Biochemist: The target is a metal-dependent transcriptional regulator, possibly just one domain of it: MDTLLTKRERDCLIAIGDNSAEFPIRLVDLSRIMHIKPPSAIEILKKLEKYNFVARKDGMVVLTADGMEEYHKLLTSHRLFETLFVRMGIDEEKACEEVSSFDFMMEEKTVMDIMAGMGMPKVCPHGKPISDENMH

The starting binder is a nanobody: QVQLQESGGGLVQAGGSLRLSCVASGRTSNMKSFVWFRQAPGKERKFVAAIKGENTNYAESVKGRFTISRDNAKNTVHLQMNSLKPEDTAVYYCHSRRGWGSPSYWGKGTQVTVSS

Predicted complex (target, then binder):
């Protein structure tokens, strides 16, 4: 059963994943990078902890194993739909904005089925390559 | 594809000033936010300052001394560093993204050395 995130929770999870790859990130720095107030960051983090996506200790935040999986699922969904929208002629800025409003609602199986149905390789201008061990 | 290039680093006496620049080139029309990080030898990379639109944020250790700003093109970001201390010695990195979920980009860094 997939966890249904809100937009704010989606943004926060991605921000943690982007900024804590090798070391935990301080909660205050996370809130500054996201441009939200610390109480708002705390509220979101409590929900992500309830889902077992993040762990907090001594003001530091890190993704759990489940959180890392969800982070990669979100990146894949976003990049798939952003790529599709841009190919259909939607401006890149607008595509990013529009896709981020729904990418977290997509089940992983649905995303993977759409990708397969489109015949797209796993390499795209802003997605992960097929061999994703060292790609951006 | 976006490339970031930092400049303006160097050697300066304590109490002095430096102005760092980060120029984004390539497909940059939708870069939304810029963040400066720094990394001293043997230490973790740490947050320094962030800008998104008119919103700015600073690490407590630099607040009041450093100012992050963006020029009219929105593809160049500056870090004005005043009242520099030896503790500010680090490689300074620029990081930019268009939005959460899209790829982000790092510069190669510029060395700042503050002598006593």
């Amino acid at each position: 059963m997939d966890t249904l995130l809100t937009k704010r929770e989606r943004d926060c999870l991605i921000a943690i994943g982007d900024n804590s790859a090798e070391f935990p990130i301080r909660l205050v720095d996370l809130s500054r990078i996201m441009h939200i107030k610390p109480p708002s960051a705390i509220e979101i983090l409590k929900k992500l902890e309830k889902y077992n996506f993040v762990a907090r200790k001594d003001g530091m935040v890190v993704l759990t194993a489940d959180g890392m999986e969800e982070y990669h699922k979100l990146l894949t969904s976003h990049r798939l739909f952003e790529t599709l929208f841009v190919r259909m002629g939607i401006d890149e800025e607008k595509a990013c904005e529009e896709v981020s409003s729904f990418d977290f609602m997509m089940e992983e199986k649905t995303v993977m089925d759409i990708m397969a149905g489109m015949g797209m390789p796993k390499v795209c201008p802003h997605g992960k390559p097929i061999s994703d061990e060292n790609m951006h | 594809q976006v490339q970031l290039q930092e400049s303006g680093g160097g050697l300066v006496q304590a109490g002095g000033s430096l102005r760092l620049s980060c120029v984004a080139s390539g497909r940059t029309s939708n870069m939304k936010s810029f963040v400066w990080f720094r990394q001293a030898p043997g230490k973790e990379r740490k947050f320094v300052a962030a800008i998104k639109g008119e919103n700015t944020n600073y690490a407590e250790s630099v607040k009041g001394r450093f100012t992050i700003s963006r020029d009219n093109a929105k593809n160049t970001v500056h870090l004005q560093m005043n009242s520099l201390k030896p503790e500010d010695t680090a490689v300074y990195y620029c990081h930019s993204r268009r939005g959460w979920g899209s790829p982000s980009y790092w510069g190669k860094g510029t060395q700042v050395t503050v002598s006593s």

How does it sit?

Structural biologist: Every pose and binding effect here is computed, not measured. Numbering is sequential along each chain. In CDR3, binder W100 lies against target D11, I14, A15, I33 and M34. Framework residues F37 and F47 cover target I33, CDR2 meets target R32 and H35, and binder R27, K32, R97 and R98 pair with acidic target side chains.

Biochemist: The opening round is S29F, in the binder's CDR1. What happens?

Structural biologist: S29 only grazes target E93. With phenylalanine, predicted affinity falls, so the start remains the running best. The ring rests against target E92, and binder N30 gains a hydrogen bond to target E93. Perhaps shielding a carboxylate from water costs more than these contacts return.

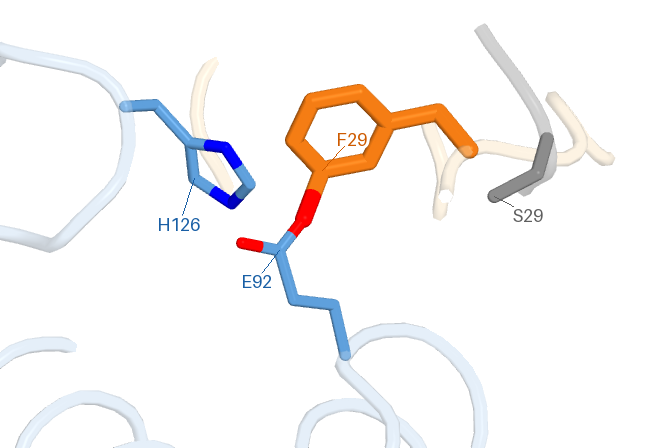
S29F beside target E92 and H126, with the old side chain gray, the new one orange and target residues blue. Each close-up shows one of several predicted models, with close polar atoms joined by dashes; only those that persist from model to model count as bonds in the text.

Biochemist: What about A50G with S102Y?

Structural biologist: Binder A50, in CDR2, brushes target R32 and H35, while S102, in CDR3, hydrogen-bonds to target H78 and E82. Predicted affinity falls sharply, and no reliable pose emerges. Tyrosine may be too large for the serine's space, though glycine could also loosen CDR2.

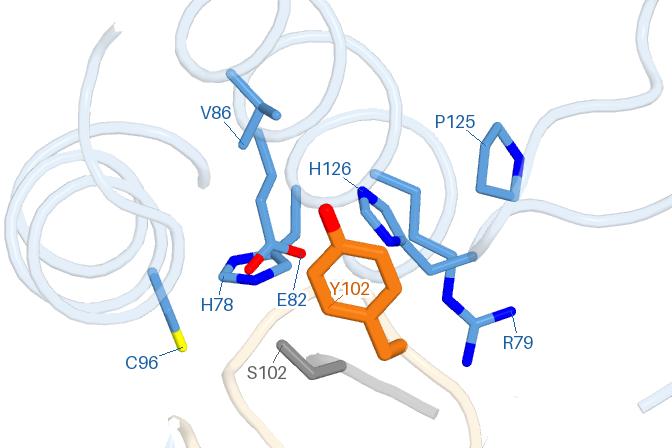
S102Y laid onto the earlier pose, near target H78, E82, C96 and H126.

Biochemist: And N55P with P103R?

Structural biologist: Binder N55 leans on target H35, and binder P103 on target H126. There is a large fall in predicted affinity, with no dependable placement of the nanobody. Adding a proline to one loop and removing one from another could disturb either backbone.

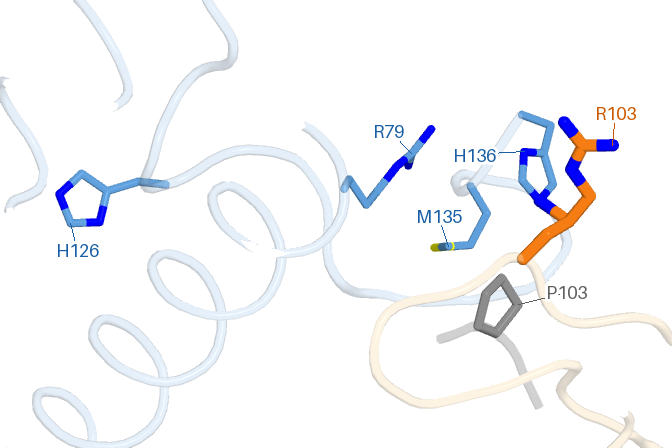
P103R with target R79, H126, M135 and H136.

Biochemist: How do A50N and R98H fare?

Structural biologist: A50 has only its light contacts, but binder R98 forms salt bridges with target E82 and E92 and a hydrogen bond to H126. Predicted affinity falls steeply. The asparagine hydrogen-bonds to target H35 and the R32 backbone, while the histidine lies against target C96 and H126 without the salt bridges. Either new polar group might be poorly accommodated, and the pair doesn't separate them.

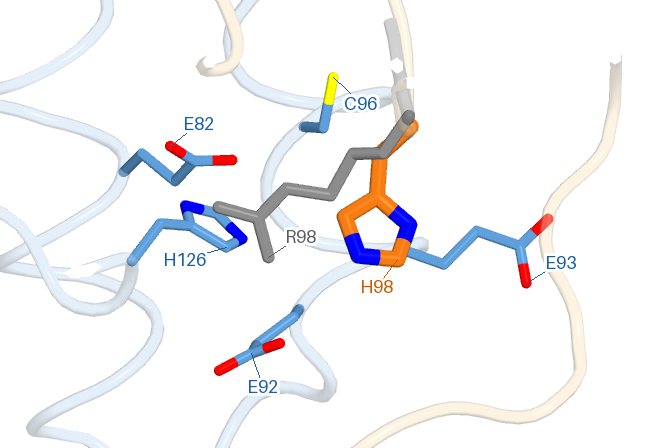
R98H among target E82, E92, C96 and H126.

Biochemist: What does P103S do alone?

Structural biologist: It replaces the proline resting on target H126. Predicted affinity holds about level, and the start stays the running best. Serine touches target H126 and K128, while binder K32 and N55 ease away from target E93 and H35, respectively. The proline ring itself seems dispensable.

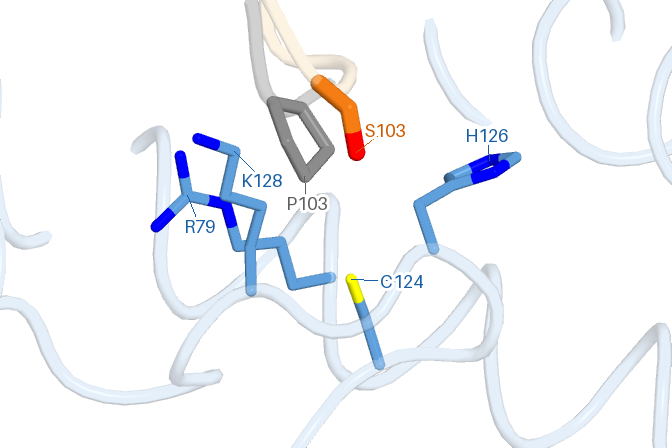
P103S near target H126 and K128.

Biochemist: Suppose the substitutions are N30T and G101R?

Structural biologist: Binder N30 sits against target E93, and binder G101 skims target R10, I14, L75, H78 and R79. Predicted affinity falls a long way, leaving no trustworthy pose. An arginine might crowd that spot and be repelled by the target's arginines, although N30T may contribute.

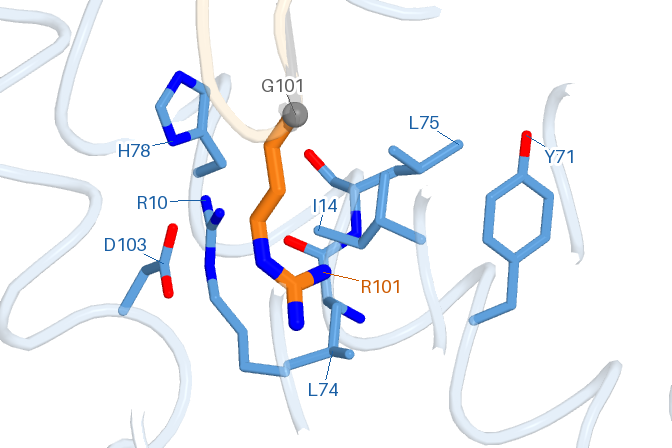
G101R laid onto the earlier pose, among target R10, I14, L75 and H78.

Biochemist: What of I51E with Y58E, both in CDR2?

Structural biologist: I51 hardly reaches target H35, and Y58 hydrogen-bonds through its backbone to target R32. The pair brings a heavy fall in predicted affinity. Both contacts survive, and binder R97 merely loses its packing against target D18, so the contacts explain little. The charges may unsettle the nanobody's own fold.

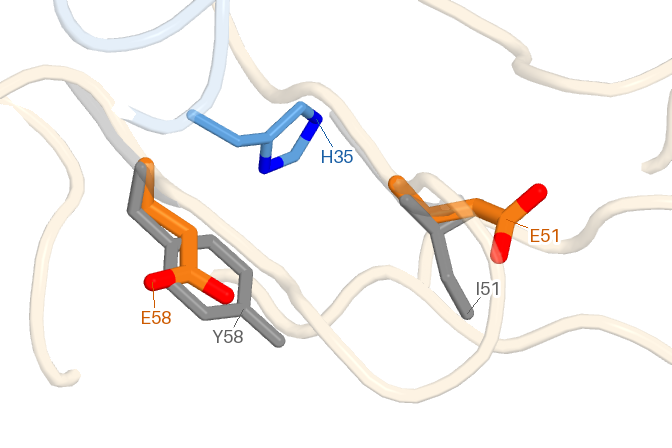
Y58E and I51E with target H35.

Biochemist: And N30S with A50T?

Structural biologist: N30 rests on target E93, and A50 lies just within reach of target R32 and H35. Predicted affinity rises, and both substitutions enter the running best. Serine keeps the E93 contact, while threonine presses against target H35 and hydrogen-bonds to it. A small hydroxyl-bearing side chain plausibly fills a gap there, though neither substitution is tested alone.

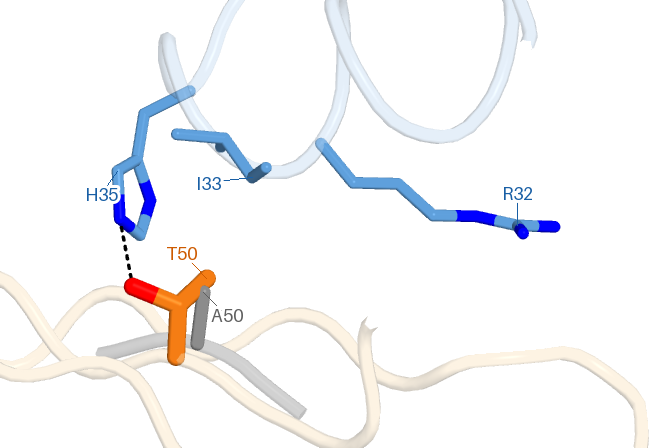
A50T beside target R32, I33 and H35.

Biochemist: From there, what do T50R and N55F do?

Structural biologist: T50 holds that hydrogen bond to target H35, which binder N55 now only brushes. Predicted affinity falls drastically, and the pose becomes uncertain. Two bulky groups may overfill the space around H35, and the arginine would bring positive charge near target R32.

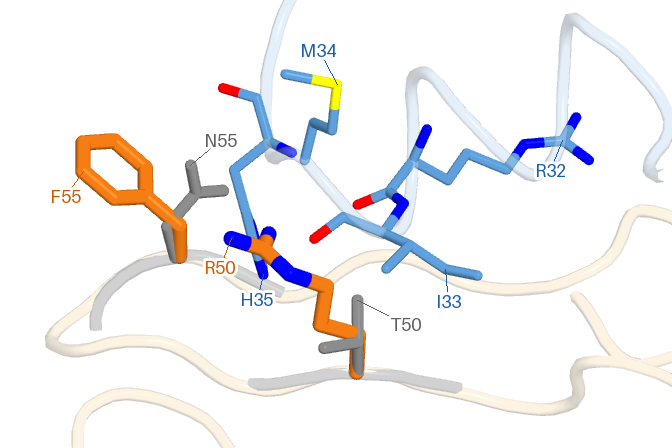
T50R and N55F laid onto the earlier pose, near target R32, I33, M34 and H35.

Biochemist: How about R98G with S102G?

Structural biologist: Binder R98 bridges to target E82 and E92 and touches C96, while S102 hydrogen-bonds to target H78 and E82. Predicted affinity rises, so both glycines are carried forward. G98 has no steady contact, G102 just grazes target H78 and C96, and the backbone of binder G101 gains a hydrogen bond to H78. The glycines may let CDR3 settle more comfortably, outweighing the lost polar bonds.

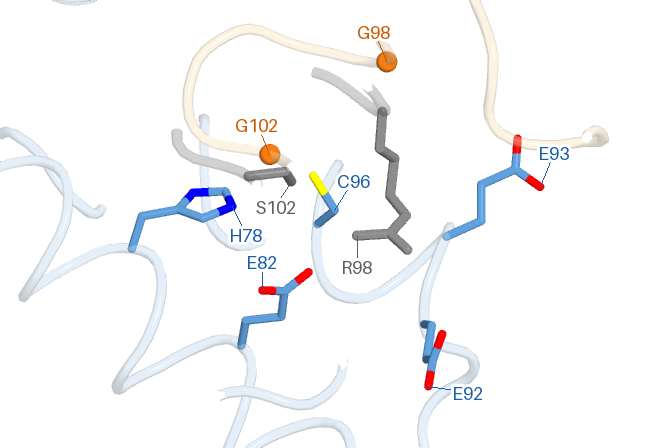
R98G and S102G with target H78, E82, E92 and C96.

Biochemist: What comes of R27S with G102L?

Structural biologist: Binder R27 pairs with target E92, and G102 sits lightly by target H78 and C96. Predicted affinity falls markedly, and the pose shifts. Serine makes no steady contact, leucine meets target C96 and H126, and binder T50 and W100 lose their holds on target H35 and I33, respectively. Leucine may wedge the loop outward, or the missing salt bridge may release CDR1.

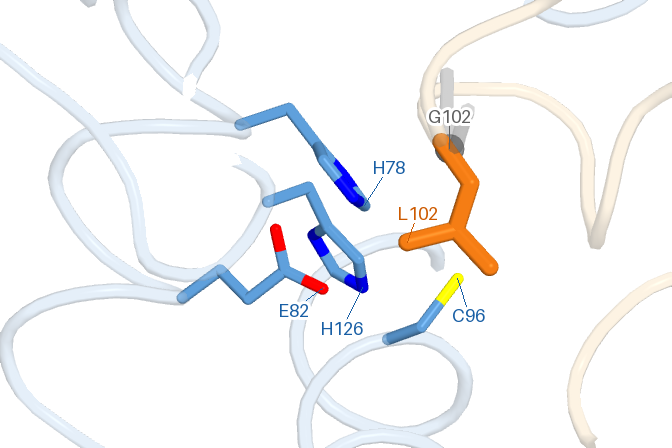
G102L among target H78, E82, C96 and H126.

Biochemist: And R97K by itself?

Structural biologist: R97, in CDR3, forms a salt bridge with target D18. With lysine, predicted affinity falls, even though the bridge survives. Binder V35 and F37 gain contacts with target I33 and N19, but binder S30, E44 and T50 lose others. Positive charge alone seems insufficient here, and the contacts give no clear cause.

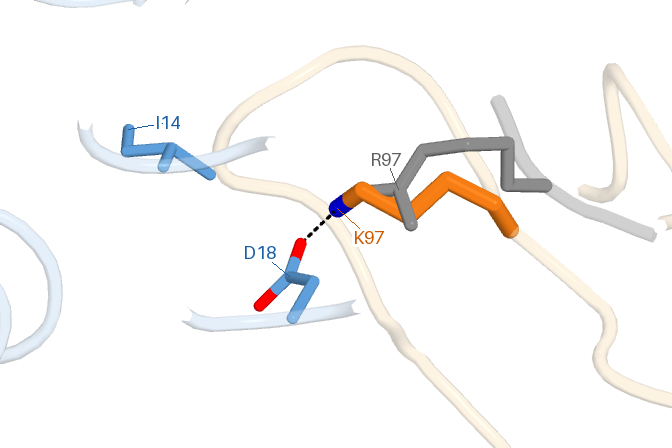
R97K beside target I14 and D18.

Biochemist: What about S30D with N55L?

Structural biologist: S30 lies against target E93, and N55 is at the edge of target H35. A steep fall in predicted affinity follows, without a credible pose. Aspartate beside the target's acidic E92 and E93 suggests repulsion, but the leucine could share the blame.

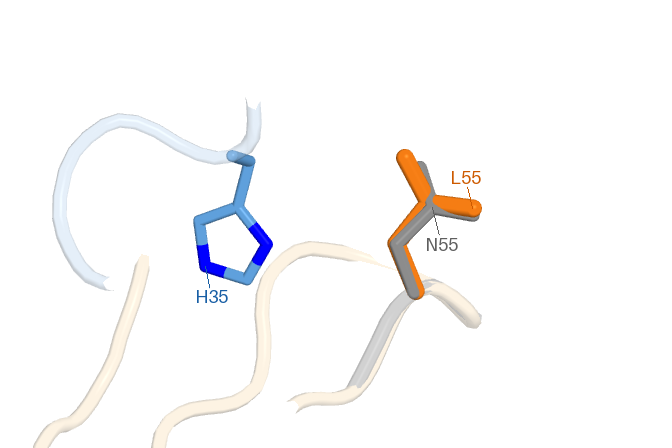
N55L laid onto the earlier pose, beside target H35.

Biochemist: How does R97L fare?

Structural biologist: It replaces the arginine paired with target D18. Predicted affinity rises, and leucine joins the running best. It lies against target D18 and N19, and binder R27 gains a hydrogen bond to the backbone of target P125. The gains at binder V35 and F37 and losses at S30, E44 and T50 match those with lysine, so they can't explain the difference. A compact nonpolar side chain probably fits this helix surface better than a long charged one.

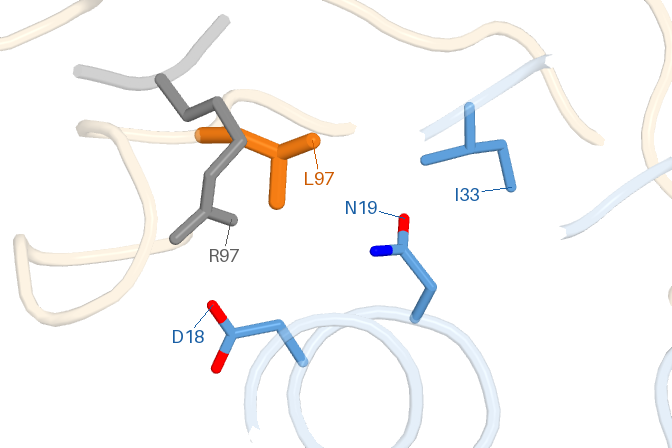
R97L with target D18, N19 and I33.

Biochemist: And W100V with P103F?

Structural biologist: W100 covers target D11, I14, A15 and M34, with backbone hydrogen bonds to target R10 and S100. P103 touches target H126 and K128. Predicted affinity falls. Valine keeps the R10 bond and touches target S100 but leaves the tryptophan's patch, while phenylalanine spreads across target H78, R79, E82, C124, H126 and K128. That broader contact apparently can't make up for losing the indole.

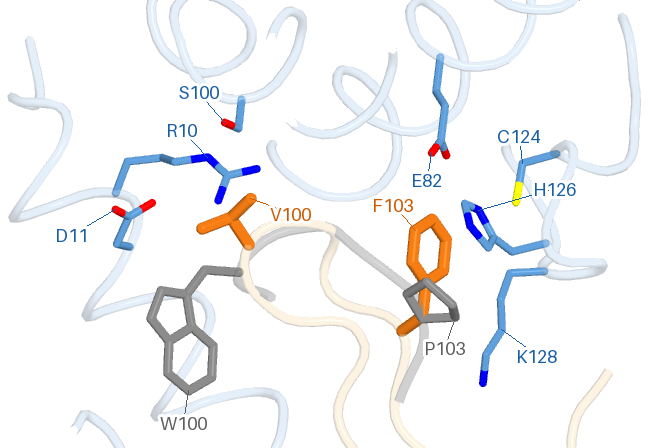
W100V and P103F with target R10, D11, E82, S100, H126 and K128.

Biochemist: What do W100D and Y105K do together?

Structural biologist: W100 occupies that same patch, and binder Y105 rests against target K128. Here predicted affinity falls severely. The aspartate moves over to target H126 and forms a salt bridge with K128, the lysine finds no steady partner, and binder G101 loses its bond to target H78. CDR3 seems to rearrange, perhaps because a carboxylate suits the largely nonpolar patch poorly or because the new lysine avoids K128.

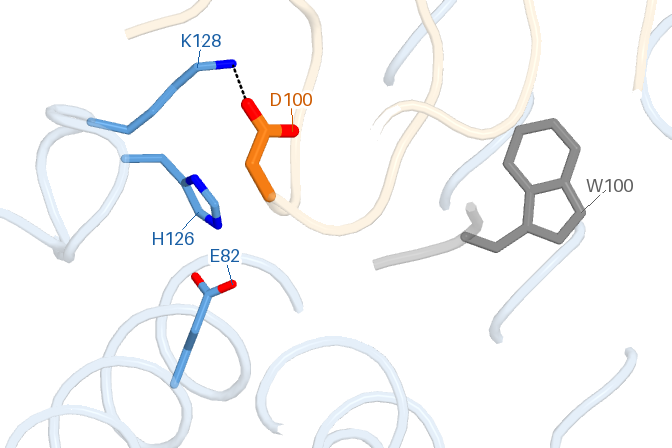
W100D, with the old binder laid onto the new pose, near target E82, H126 and K128.

Biochemist: Suppose T50Q comes with L97T?

Structural biologist: By now T50 only skims target R32, I33 and H35, while L97 lies on target D18 and N19. Predicted affinity falls by a wide margin. Glutamine hydrogen-bonds to the backbone of target I33, threonine scarcely reaches D18, and binder V35 and F37 lose packing against the target. The longer glutamine may prop the surfaces apart, or threonine may leave the leucine's space underfilled.

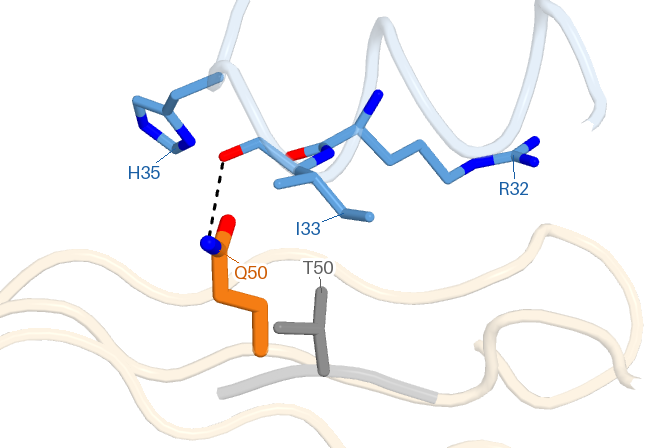
T50Q beside target R32, I33 and H35.

Biochemist: What about a round with P103L and S104D?

Structural biologist: P103 meets target H126 and K128. Binder S104 touches target D18 and hydrogen-bonds through its backbone to K128. Predicted affinity falls sharply. Leucine keeps the proline's partners, but the aspartate sits against the like charge of D18 and loses the K128 bond, and binder W100 slips off target D11 and I14. Repulsion is a likely cause, though it isn't isolated.

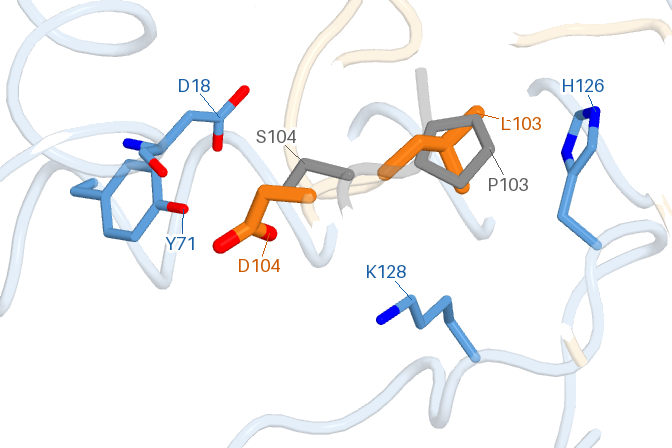
S104D and P103L with target D18, Y71, H126 and K128.

Biochemist: Which design is best overall?

Structural biologist: The one carrying N30S, A50T, R97L, R98G and S102G. Its predicted affinity is far above the start's, and its interface is modelled with confidence: QVQLQESGGGLVQAGGSLRLSCVASGRTSSMKSFVWFRQAPGKERKFVATIKGENTNYAESVKGRFTISRDNAKNTVHLQMNSLKPEDTAVYYCHSLGGWGGPSYWGKGTQVTVSS

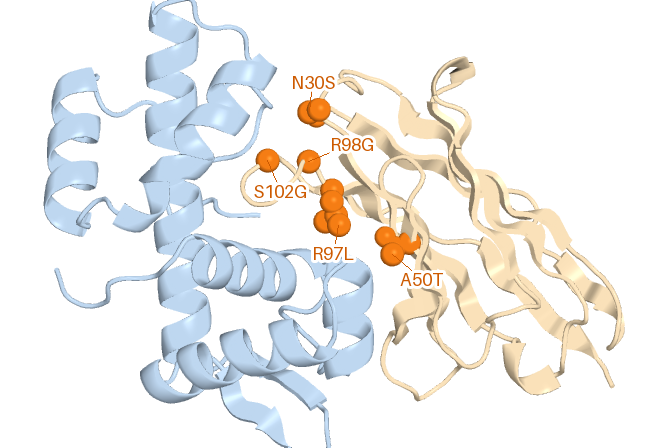
The whole final complex, with the target pale blue, the binder pale orange and side chains that differ from the start as orange spheres.

Biochemist: So what does this target want from a binder?

Structural biologist: The predictions favor a large aromatic at binder position 100, over target I14, A15 and M34, with binder V35, F37 and F47 around target I33. Polar contacts flank that core: binder R27 and K32 pair with target E92 and E93, binder N57, Y58 and E60 hold target R32, and binder H95 hydrogen-bonds to target N19. Several of these are never varied, so their importance is inferred from the pose.

In the binder's CDR3, the predictions prefer leucine to a positive charge at 97, and glycines at 98 and 102, taken together, with G101 retained. Position 103 accepts proline or serine. Elsewhere they favor small hydroxyl-bearing residues at 30 and 50, again as a pair.

The warnings come mostly from paired substitutions and are less certain. The predictions disfavor bulk at binder 50, 101 and 102, shrinking W100, and acidic residues at binder 30 or 104, which face target carboxylates. Here a comfortable fit appears to matter more than keeping every salt bridge.